The target is the transcriptional activator HlyU from Pseudomonadota.

Target sequence: MSLFSKLFGGASGRAKTPEAEPEEYKGFAIHPAPIEESGRWRVAARIEKQVDGEDKVHQLIRADTLDSRDAATEASVNKAKQMIDEQGERLFG

Starting minibinder sequence: SLVARDRRSFRRDLRRLSAYIRRQARLARGSPEGEAFVRRLRGLRRAFIRISRAHPAQPVTVDPRPQ

Co-folded model of the target and the binder:
Amino acid sequence: MSLFSKLFGGASGRAKTPEAEPEEYKGFAIHPAPIEESGRWRVAARIEKQVDGEDKVHQLIRADTLDSRDAATEASVNKAKQMIDEQGERLFG
Amino acid sequence: SLVARDRRSFRRDLRRLSAYIRRQARLARGSPEGEAFVRRLRGLRRAFIRISRAHPAQPVTVDPRPQ
């Protein structure tokens, strides 16, 4: 990573980091965001929804890791759906 | 959520996770499977800190249990 990417990322956010495609579920946007850790992938997701004109965000991070990024991506989406089913908008607090 | 409340929640959750990891490390002594789980929990703690620092106003759910 170049010094200029750091500077611009901190100042403008112009450089866009590639992410897995988001999935729409019950009005929520699920961004799977598995985290690479020494050849394994941690289950994690960012869950978003616009509520009363405000962009709400929830970060989900689990202890589970899997051998492939694709498997962790699927698990991240599934866990996010479970949380949405259980909590709905309460997951934003 | 107030920023001060979010920092208090972060500190509480970090303390609880750290205590949980210490307990699991004691239980895992001499067990390769237990030690692997403890390594995953330490990774979870690191990710929690990193994401919480990068997004201080966002709620973060940390689940140390498999499933």
């Amino acid at each position: 990573m170049s010094l200029f990417s750091k500077l611009f990322g901190g100042a403008s956010g112009r450089a866009k980091t590639p992410e897995a495609e988001p999935e729409e579920y019950k009005g929520f946007a699920i961004h799977p965001a598995p985290i690479e850790e020494s050849g394994r992938w941690r289950v994690a997701a960012r869950i978003e929804k616009q509520v009363d004109g405000e962009d709400k965000v929830h970060q989900l991070i689990r202890a589970d890791t899997l051998d492939s990024r694709d498997a962790a991506t699927e698990a991240s989406v599934n866990k996010a759906k479970q949380m949405i089913d259980e909590q709905g908008e309460r997951l934003f607090g | 959520s107030l920023v001060a409340r979010d920092r208090r929640s972060f500190r509480r959750d970090l303390r609880r996770l750290s205590a949980y990891i210490r307990r699991q490390a004691r239980l895992a002594r001499g067990s390769p499977e237990g030690e692997a789980f403890v390594r995953r929990l330490r990774g979870l703690r690191r990710a929690f800190i990193r994401i919480s620092r990068a997004h201080p106003a966002q709620p973060v759910t940390v689940d140390p249990r498999p499933q």

All structures and binding effects described here come from computational prediction, and none has been measured.

## Design 1: position 63

Changing the binder's D to G at position 63 makes predicted binding far weaker. In the starting design, D63 lies in the second strand, pairs its backbone with target I61 and A63, and forms a salt bridge with target R62. The glycine variant cannot be placed reliably on the target. Lost charge and a more flexible strand are both plausible causes. The starting design remains the incumbent, the best so far and the basis for further edits.

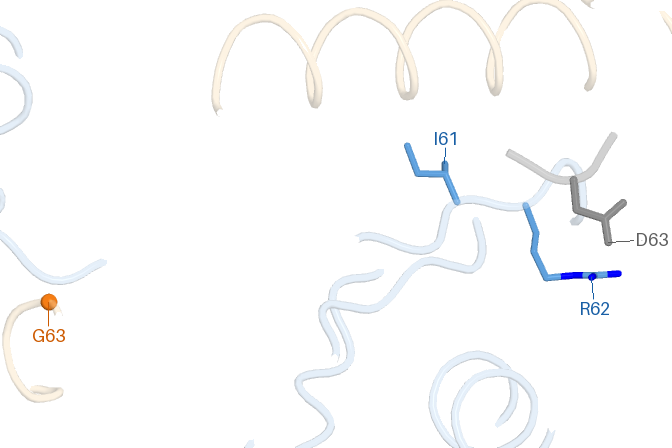
D to G at position 63 is overlaid on the earlier pose, with the old side chain gray, the new residue orange, and target I61 and R62 blue. Throughout, dashed lines are the polar contacts of just the one model drawn; only those that persist from model to model count as bonds in the text.

## Design 2: positions 55 and 61

With H to R at position 55 and T to S at position 61, the design is a poorer predicted binder. Loop residue 55 only grazes target Q59 in either form. In the strand, serine keeps threonine's hydrogen bond to target H58 but loses its packing against target H58, L60 and M83. The missing methyl group may matter, though the edits are not separated.

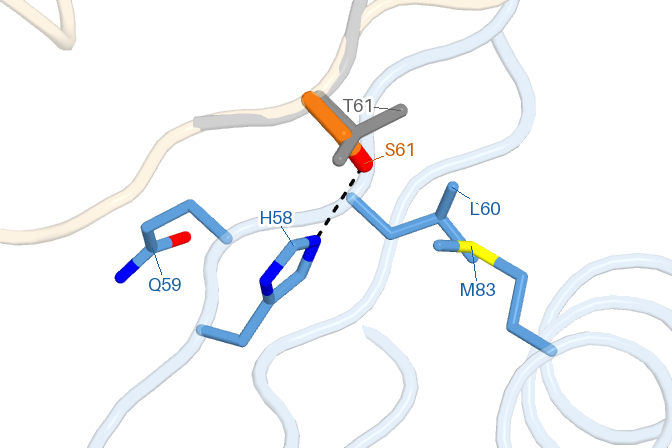
T to S at position 61 is shown with target H58, Q59, L60 and M83.

## Design 3: positions 40 and 61

Combining R to L at position 40 with T to Q at position 61 is predicted to destabilize the complex greatly. The incumbent's R40, in the second helix, rests against target T65, while its T61 fits beside target H58, L60 and M83. No dependable pose emerges for the variant, so neither edit can be singled out.

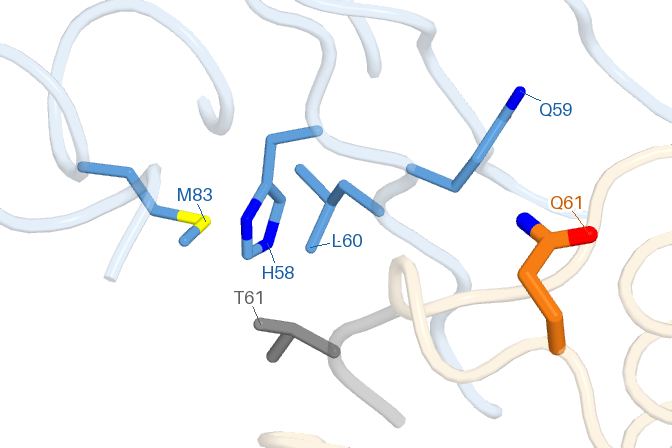
T to Q at position 61 is overlaid on the earlier pose beside target H58, L60 and M83.

## Design 4: positions 40 and 44

R to G at position 40 and L to P at position 44 leave the design far behind in the prediction. Glycine gives up the contact with target T65 and a backbone hydrogen bond to target R42. Proline meets target R42 and A63, where leucine covers I61, R62 and A63. Both new residues are poor helix formers and probably unsettle the second helix.

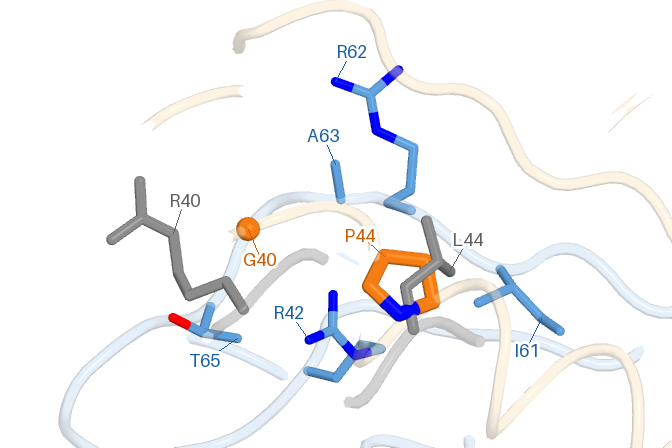
R to G at position 40 and L to P at position 44 appear with target R42, I61, R62, A63 and T65.

## Design 5: positions 37 and 59

After F to Y at position 37 and P to V at position 59, predicted binding is stronger. Helix residue 37 has no persistent target contact in either form. Valine keeps the backbone pairing with target Q59 and adds packing against target H58 and F92, while binder R46 gains a salt bridge to target E37. Valine, nonpolar and well suited to strands, is the likelier contributor. Both edits pass into the new incumbent.

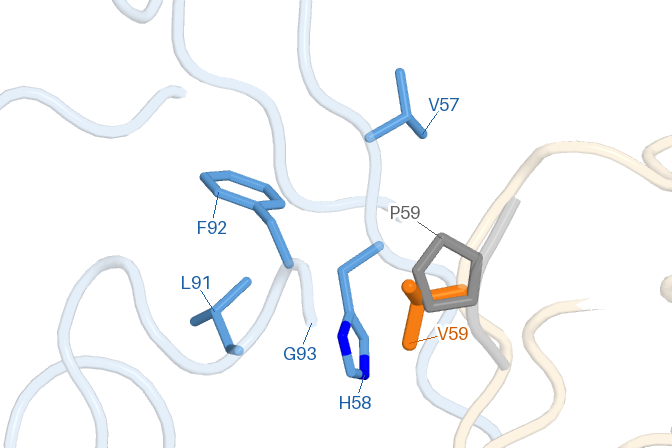
P to V at position 59 is shown with target V57, H58 and F92.

## Design 6: position 65

R to S at position 65 gives a better predicted binder. Both loop residues merely brush target R62, A63 and D64, and binder Q67 loses a backbone hydrogen bond to target D64, so the contacts do not explain the gain. Removing a positive charge near target R62 may ease repulsion. This design becomes the incumbent.

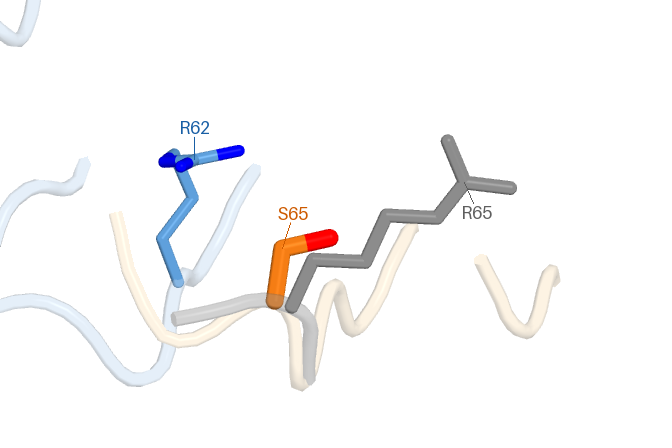
R to S at position 65 is shown near target R62.

## Design 7: positions 39 and 63

With R to M at position 39 and D to N at position 63, predicted binding is much weaker. Helix residue 39 loses only a marginal contact with target E37. Asparagine preserves the backbone pairing and the packing against target R62, but cannot form the salt bridge. Together with design 1, this suggests that the negative charge matters.

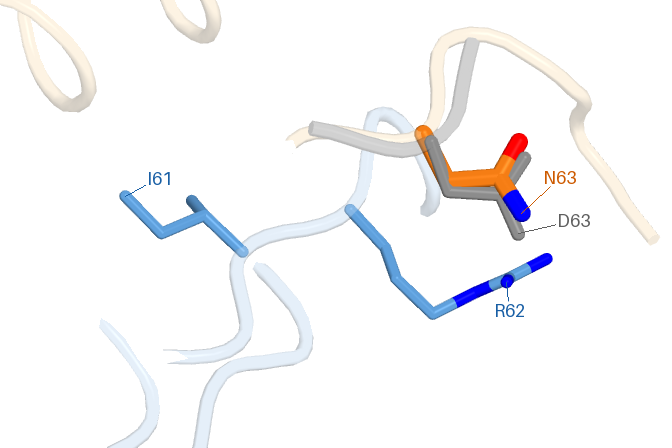
D to N at position 63 appears with target I61 and R62.

## Design 8: positions 59 and 61

V to T at position 59 and T to L at position 61 are predicted to destabilize the complex. Binder T59 trades packing against target H58 and F92 for hydrogen bonds to target V57 and H58. Binder L61 retains the packing at its site but loses the hydrogen bond to target H58. The target appears to prefer the earlier arrangement of nonpolar and hydroxyl groups.

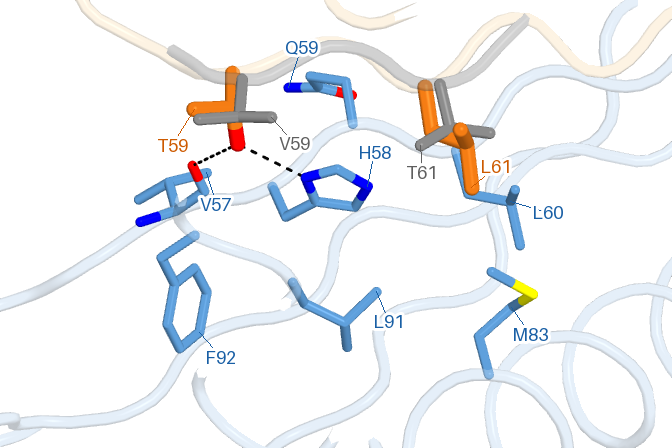
V to T at position 59 and T to L at position 61 appear with target V57, H58, L60, M83 and F92.

## Design 9: positions 62 and 67

The design with V to E at position 62 and Q to E at position 67 is a far poorer predicted binder. In the incumbent, V62 lightly touches target I61, and Q67 makes a backbone hydrogen bond to target R62. The variant's placement is uncertain. Carboxylates may be unwelcome beside the target's nonpolar I61 or acidic E86.

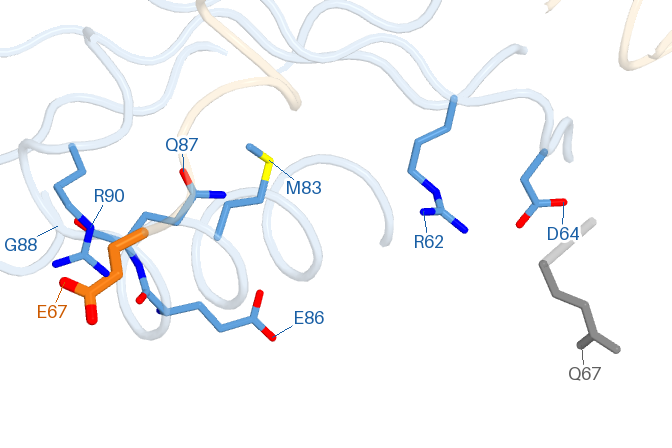
Q to E at position 67 is overlaid on the earlier pose near target R62, D64 and E86.

## Design 10: position 44

L to A at position 44 leaves predicted binding essentially unchanged. Alanine scarcely reaches target I61, R62 and A63, which leucine covers, but binder A47 and V62 now settle against target I61. Such rearrangement may offset the contacts lost here and elsewhere. The incumbent keeps its leucine.

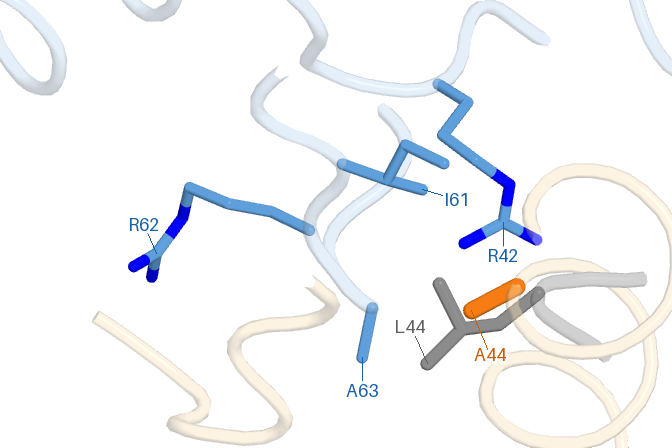
L to A at position 44 is shown with target R42, I61, R62 and A63.

## Design 11: positions 40 and 67

R to V at position 40 with Q to Y at position 67 comes out far behind in the prediction. Valine keeps the backbone hydrogen bond to target R42 but lies against target A63 instead of T65. Tyrosine loses the binder tail's hydrogen bond to target R62. Either change could be costly, as could valine's low helix propensity.

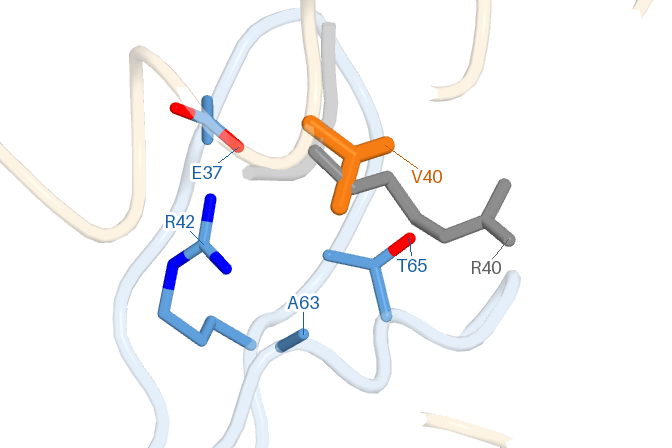
R to V at position 40 appears with target R42, A63 and T65.

## Design 12: positions 44 and 59

Pairing L to A at position 44 with V to P at position 59 makes predicted binding far weaker. The alanine alone is neutral in design 10, which implicates proline. It still pairs with target Q59 and touches target F92, but neither it nor binder T61 packs against target H58. Covering that histidine seems to be part of valine's advantage.

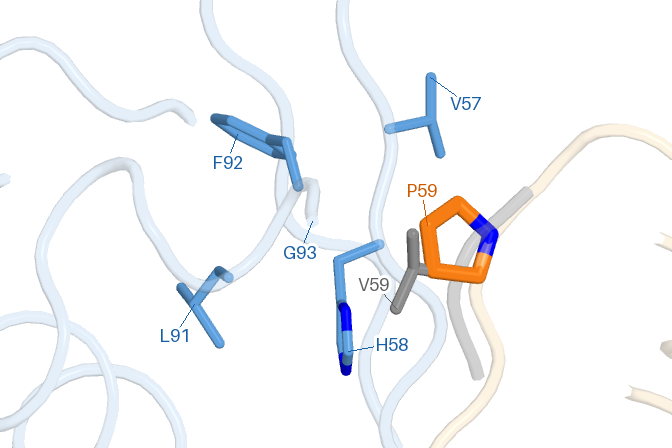
V to P at position 59 is shown with target V57, H58 and F92.

## Design 13: positions 5 and 61

R to S at position 5 and T to L at position 61 produce a much poorer predicted binder. Loop residue 5 loses faint contacts with the target's C-terminal end. Leucine lacks threonine's hydrogen bond to target H58, and here also loses the contact with target M83 and the backbone pairing with target I61. Disturbed strand pairing may account for much of the loss.

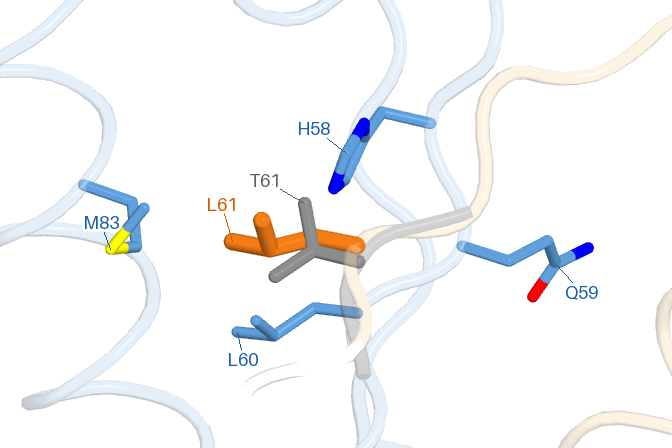
T to L at position 61 appears with target H58, Q59, L60 and M83.

## Design 14: position 52

With S to T at position 52, the design comes out about level in the prediction. Neither helix residue makes lasting contact with the target, so the added methyl group has little to act on, although binder V62 gains packing against target I61. The edit is not retained.

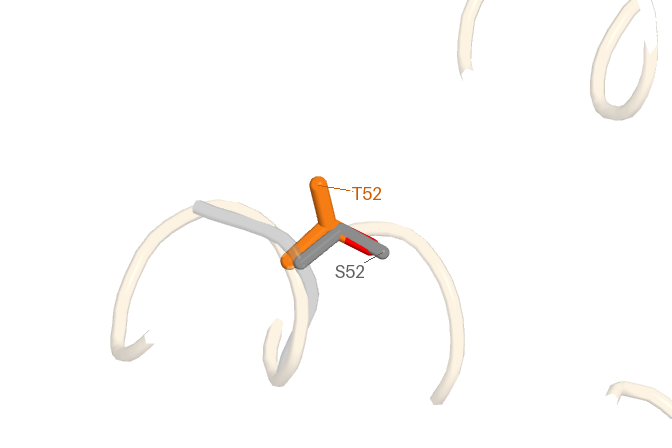
S to T at position 52 is shown with no target residue close enough to draw.

## Design 15: positions 51 and 65

I to N at position 51 and S to Q at position 65 are predicted to destabilize the complex severely. The incumbent's I51 reaches from the helix onto target Q59 and I61, whereas its S65 is peripheral. The variant has no trustworthy pose, but replacing a hydrophobic contact with a polar amide is the more likely cause.

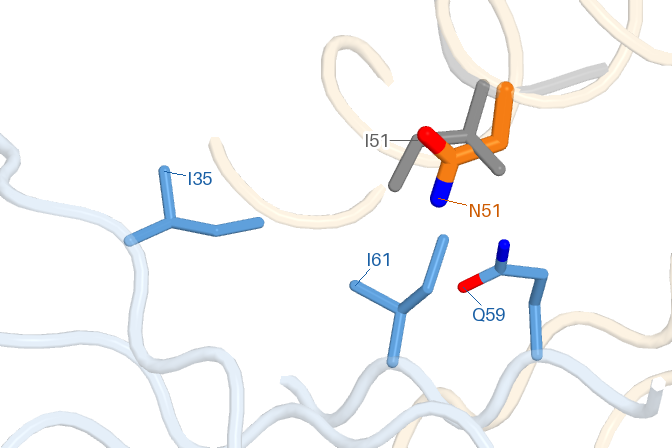
I to N at position 51 is overlaid on the earlier pose beside target I35, Q59 and I61.

## Design 16: positions 48 and 58

After F to V at position 48 and Q to I at position 58, predicted binding is much weaker. Isoleucine contacts target V57, H58 and Q59 but cannot reproduce glutamine's hydrogen bond to target Q59. Helix residue 48 only skims target I61 in either form, though losing its ring might affect the binder's own fold.

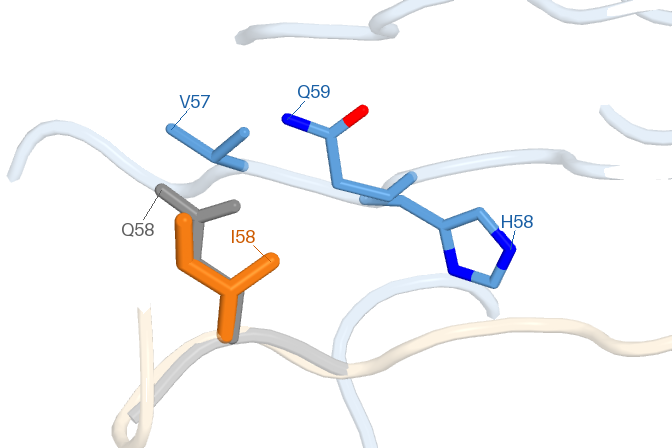
Q to I at position 58 is shown with target V57, H58 and Q59.

## Design 17: positions 55 and 58

H to S at position 55 and Q to Y at position 58 put the design far behind in the prediction. Serine loses a slight contact with target Q59. Tyrosine still lies against target V57, but the hydrogen bond to target Q59 is again absent, suggesting that this loop benefits from glutamine's amide.

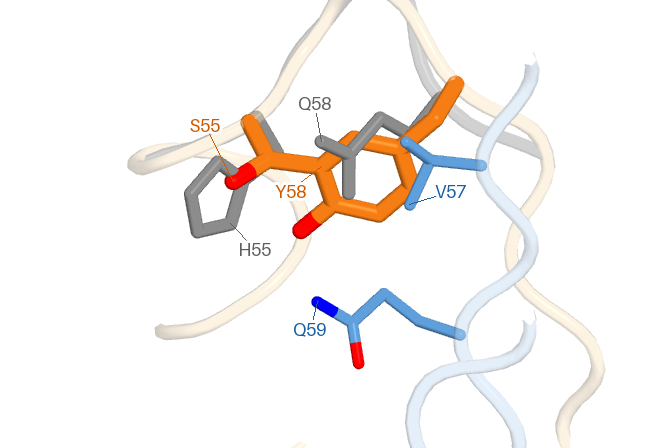
H to S at position 55 and Q to Y at position 58 appear with target V57 and Q59.

## Design 18: positions 2 and 44

L to F at position 2 and L to A at position 44 bring the design out ahead in the prediction. With the smaller residue at 44, binder A47 and V62 again meet target I61, and binder R40 now reaches target A63, while binder T61 loses contact with target L60 and M83. Only the phenylalanine distinguishes this design from design 10, yet it makes no steady target contact, leaving its contribution unexplained. Both edits enter the incumbent.

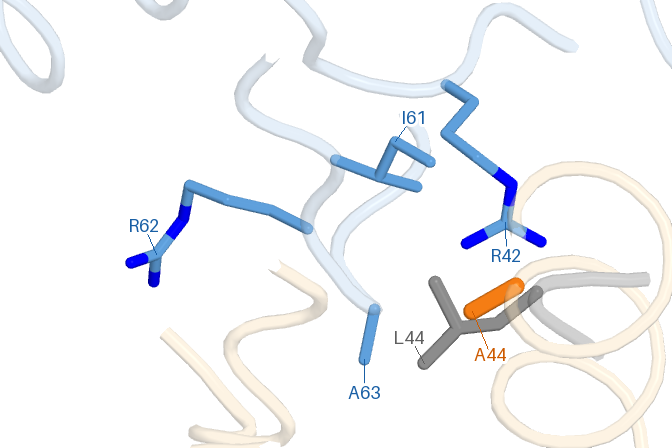
L to A at position 44 appears with target R42, I61, R62 and A63.

## Design 19: positions 44 and 62

A to Y at position 44 with V to M at position 62 yields a far poorer predicted binder. Tyrosine covers target I61, R62 and A63, but binder R40 loses its packing against target A63 and T65, and binder residues 47 and 62 lose theirs against target I61. The ring may wedge the helix away, or methionine may suit the strand less well. The incumbent stands.

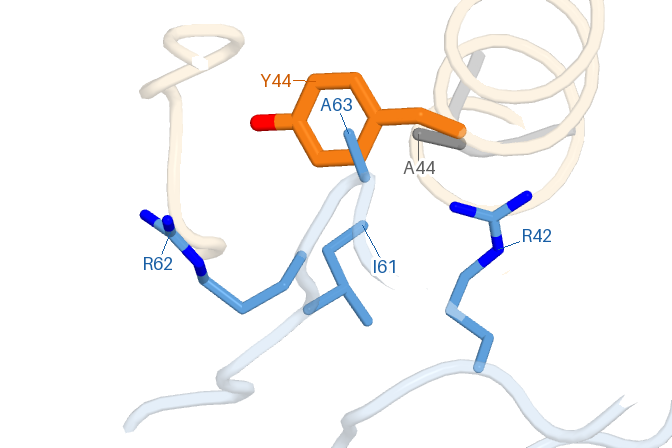
A to Y at position 44 is shown with target R42, I61, R62 and A63.

## What the target favors

Design 18 is the best overall, with far stronger predicted binding than the start. It carries L to F at position 2, F to Y at position 37, L to A at position 44, P to V at position 59 and R to S at position 65.

Final sequence: SFVARDRRSFRRDLRRLSAYIRRQARLARGSPEGEAYVRRLRGARRAFIRISRAHPAQVVTVDPSPQ

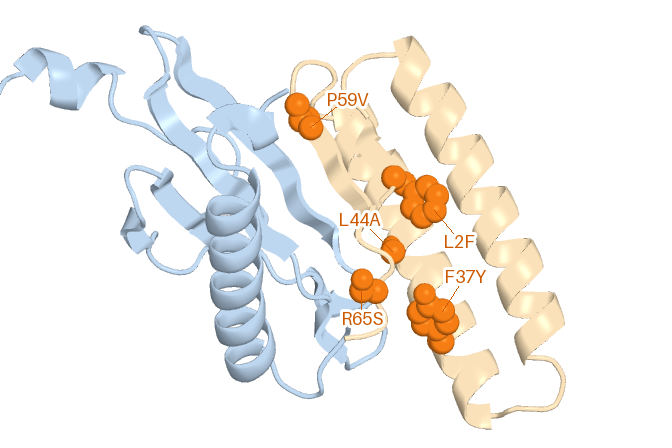
The final complex shows the target in pale blue and the binder in pale orange, with side chains that differ from the start as orange spheres.

The predictions favor a binder strand that pairs with the backbone of target Q59, I61 and A63. Along and just before it, they favor an amide at 58 to bond with target Q59, valine at 59 to cover target H58 and F92, threonine at 61 to bond with and pack against target H58, a compact nonpolar residue at 62 against target I61, and aspartate at 63 opposite target R62. Serine is preferred to arginine at binder position 65, and Q67 adds backbone hydrogen bonds from the tail.

In the binder's helix, the favored arrangement has R40 across target A63 to T65, with nonpolar A47 and I51 against target I61. Position 44 accepts alanine or leucine.

Many of these preferences rest on paired edits and remain inferences. Within that limit, the predictions argue against glycine or proline in the contacting helix and strand, polar replacements at 51 or 62, a bulky ring at 44, and loss of the side-chain hydrogen bonds at 58 and 61 or the negative charge at 63.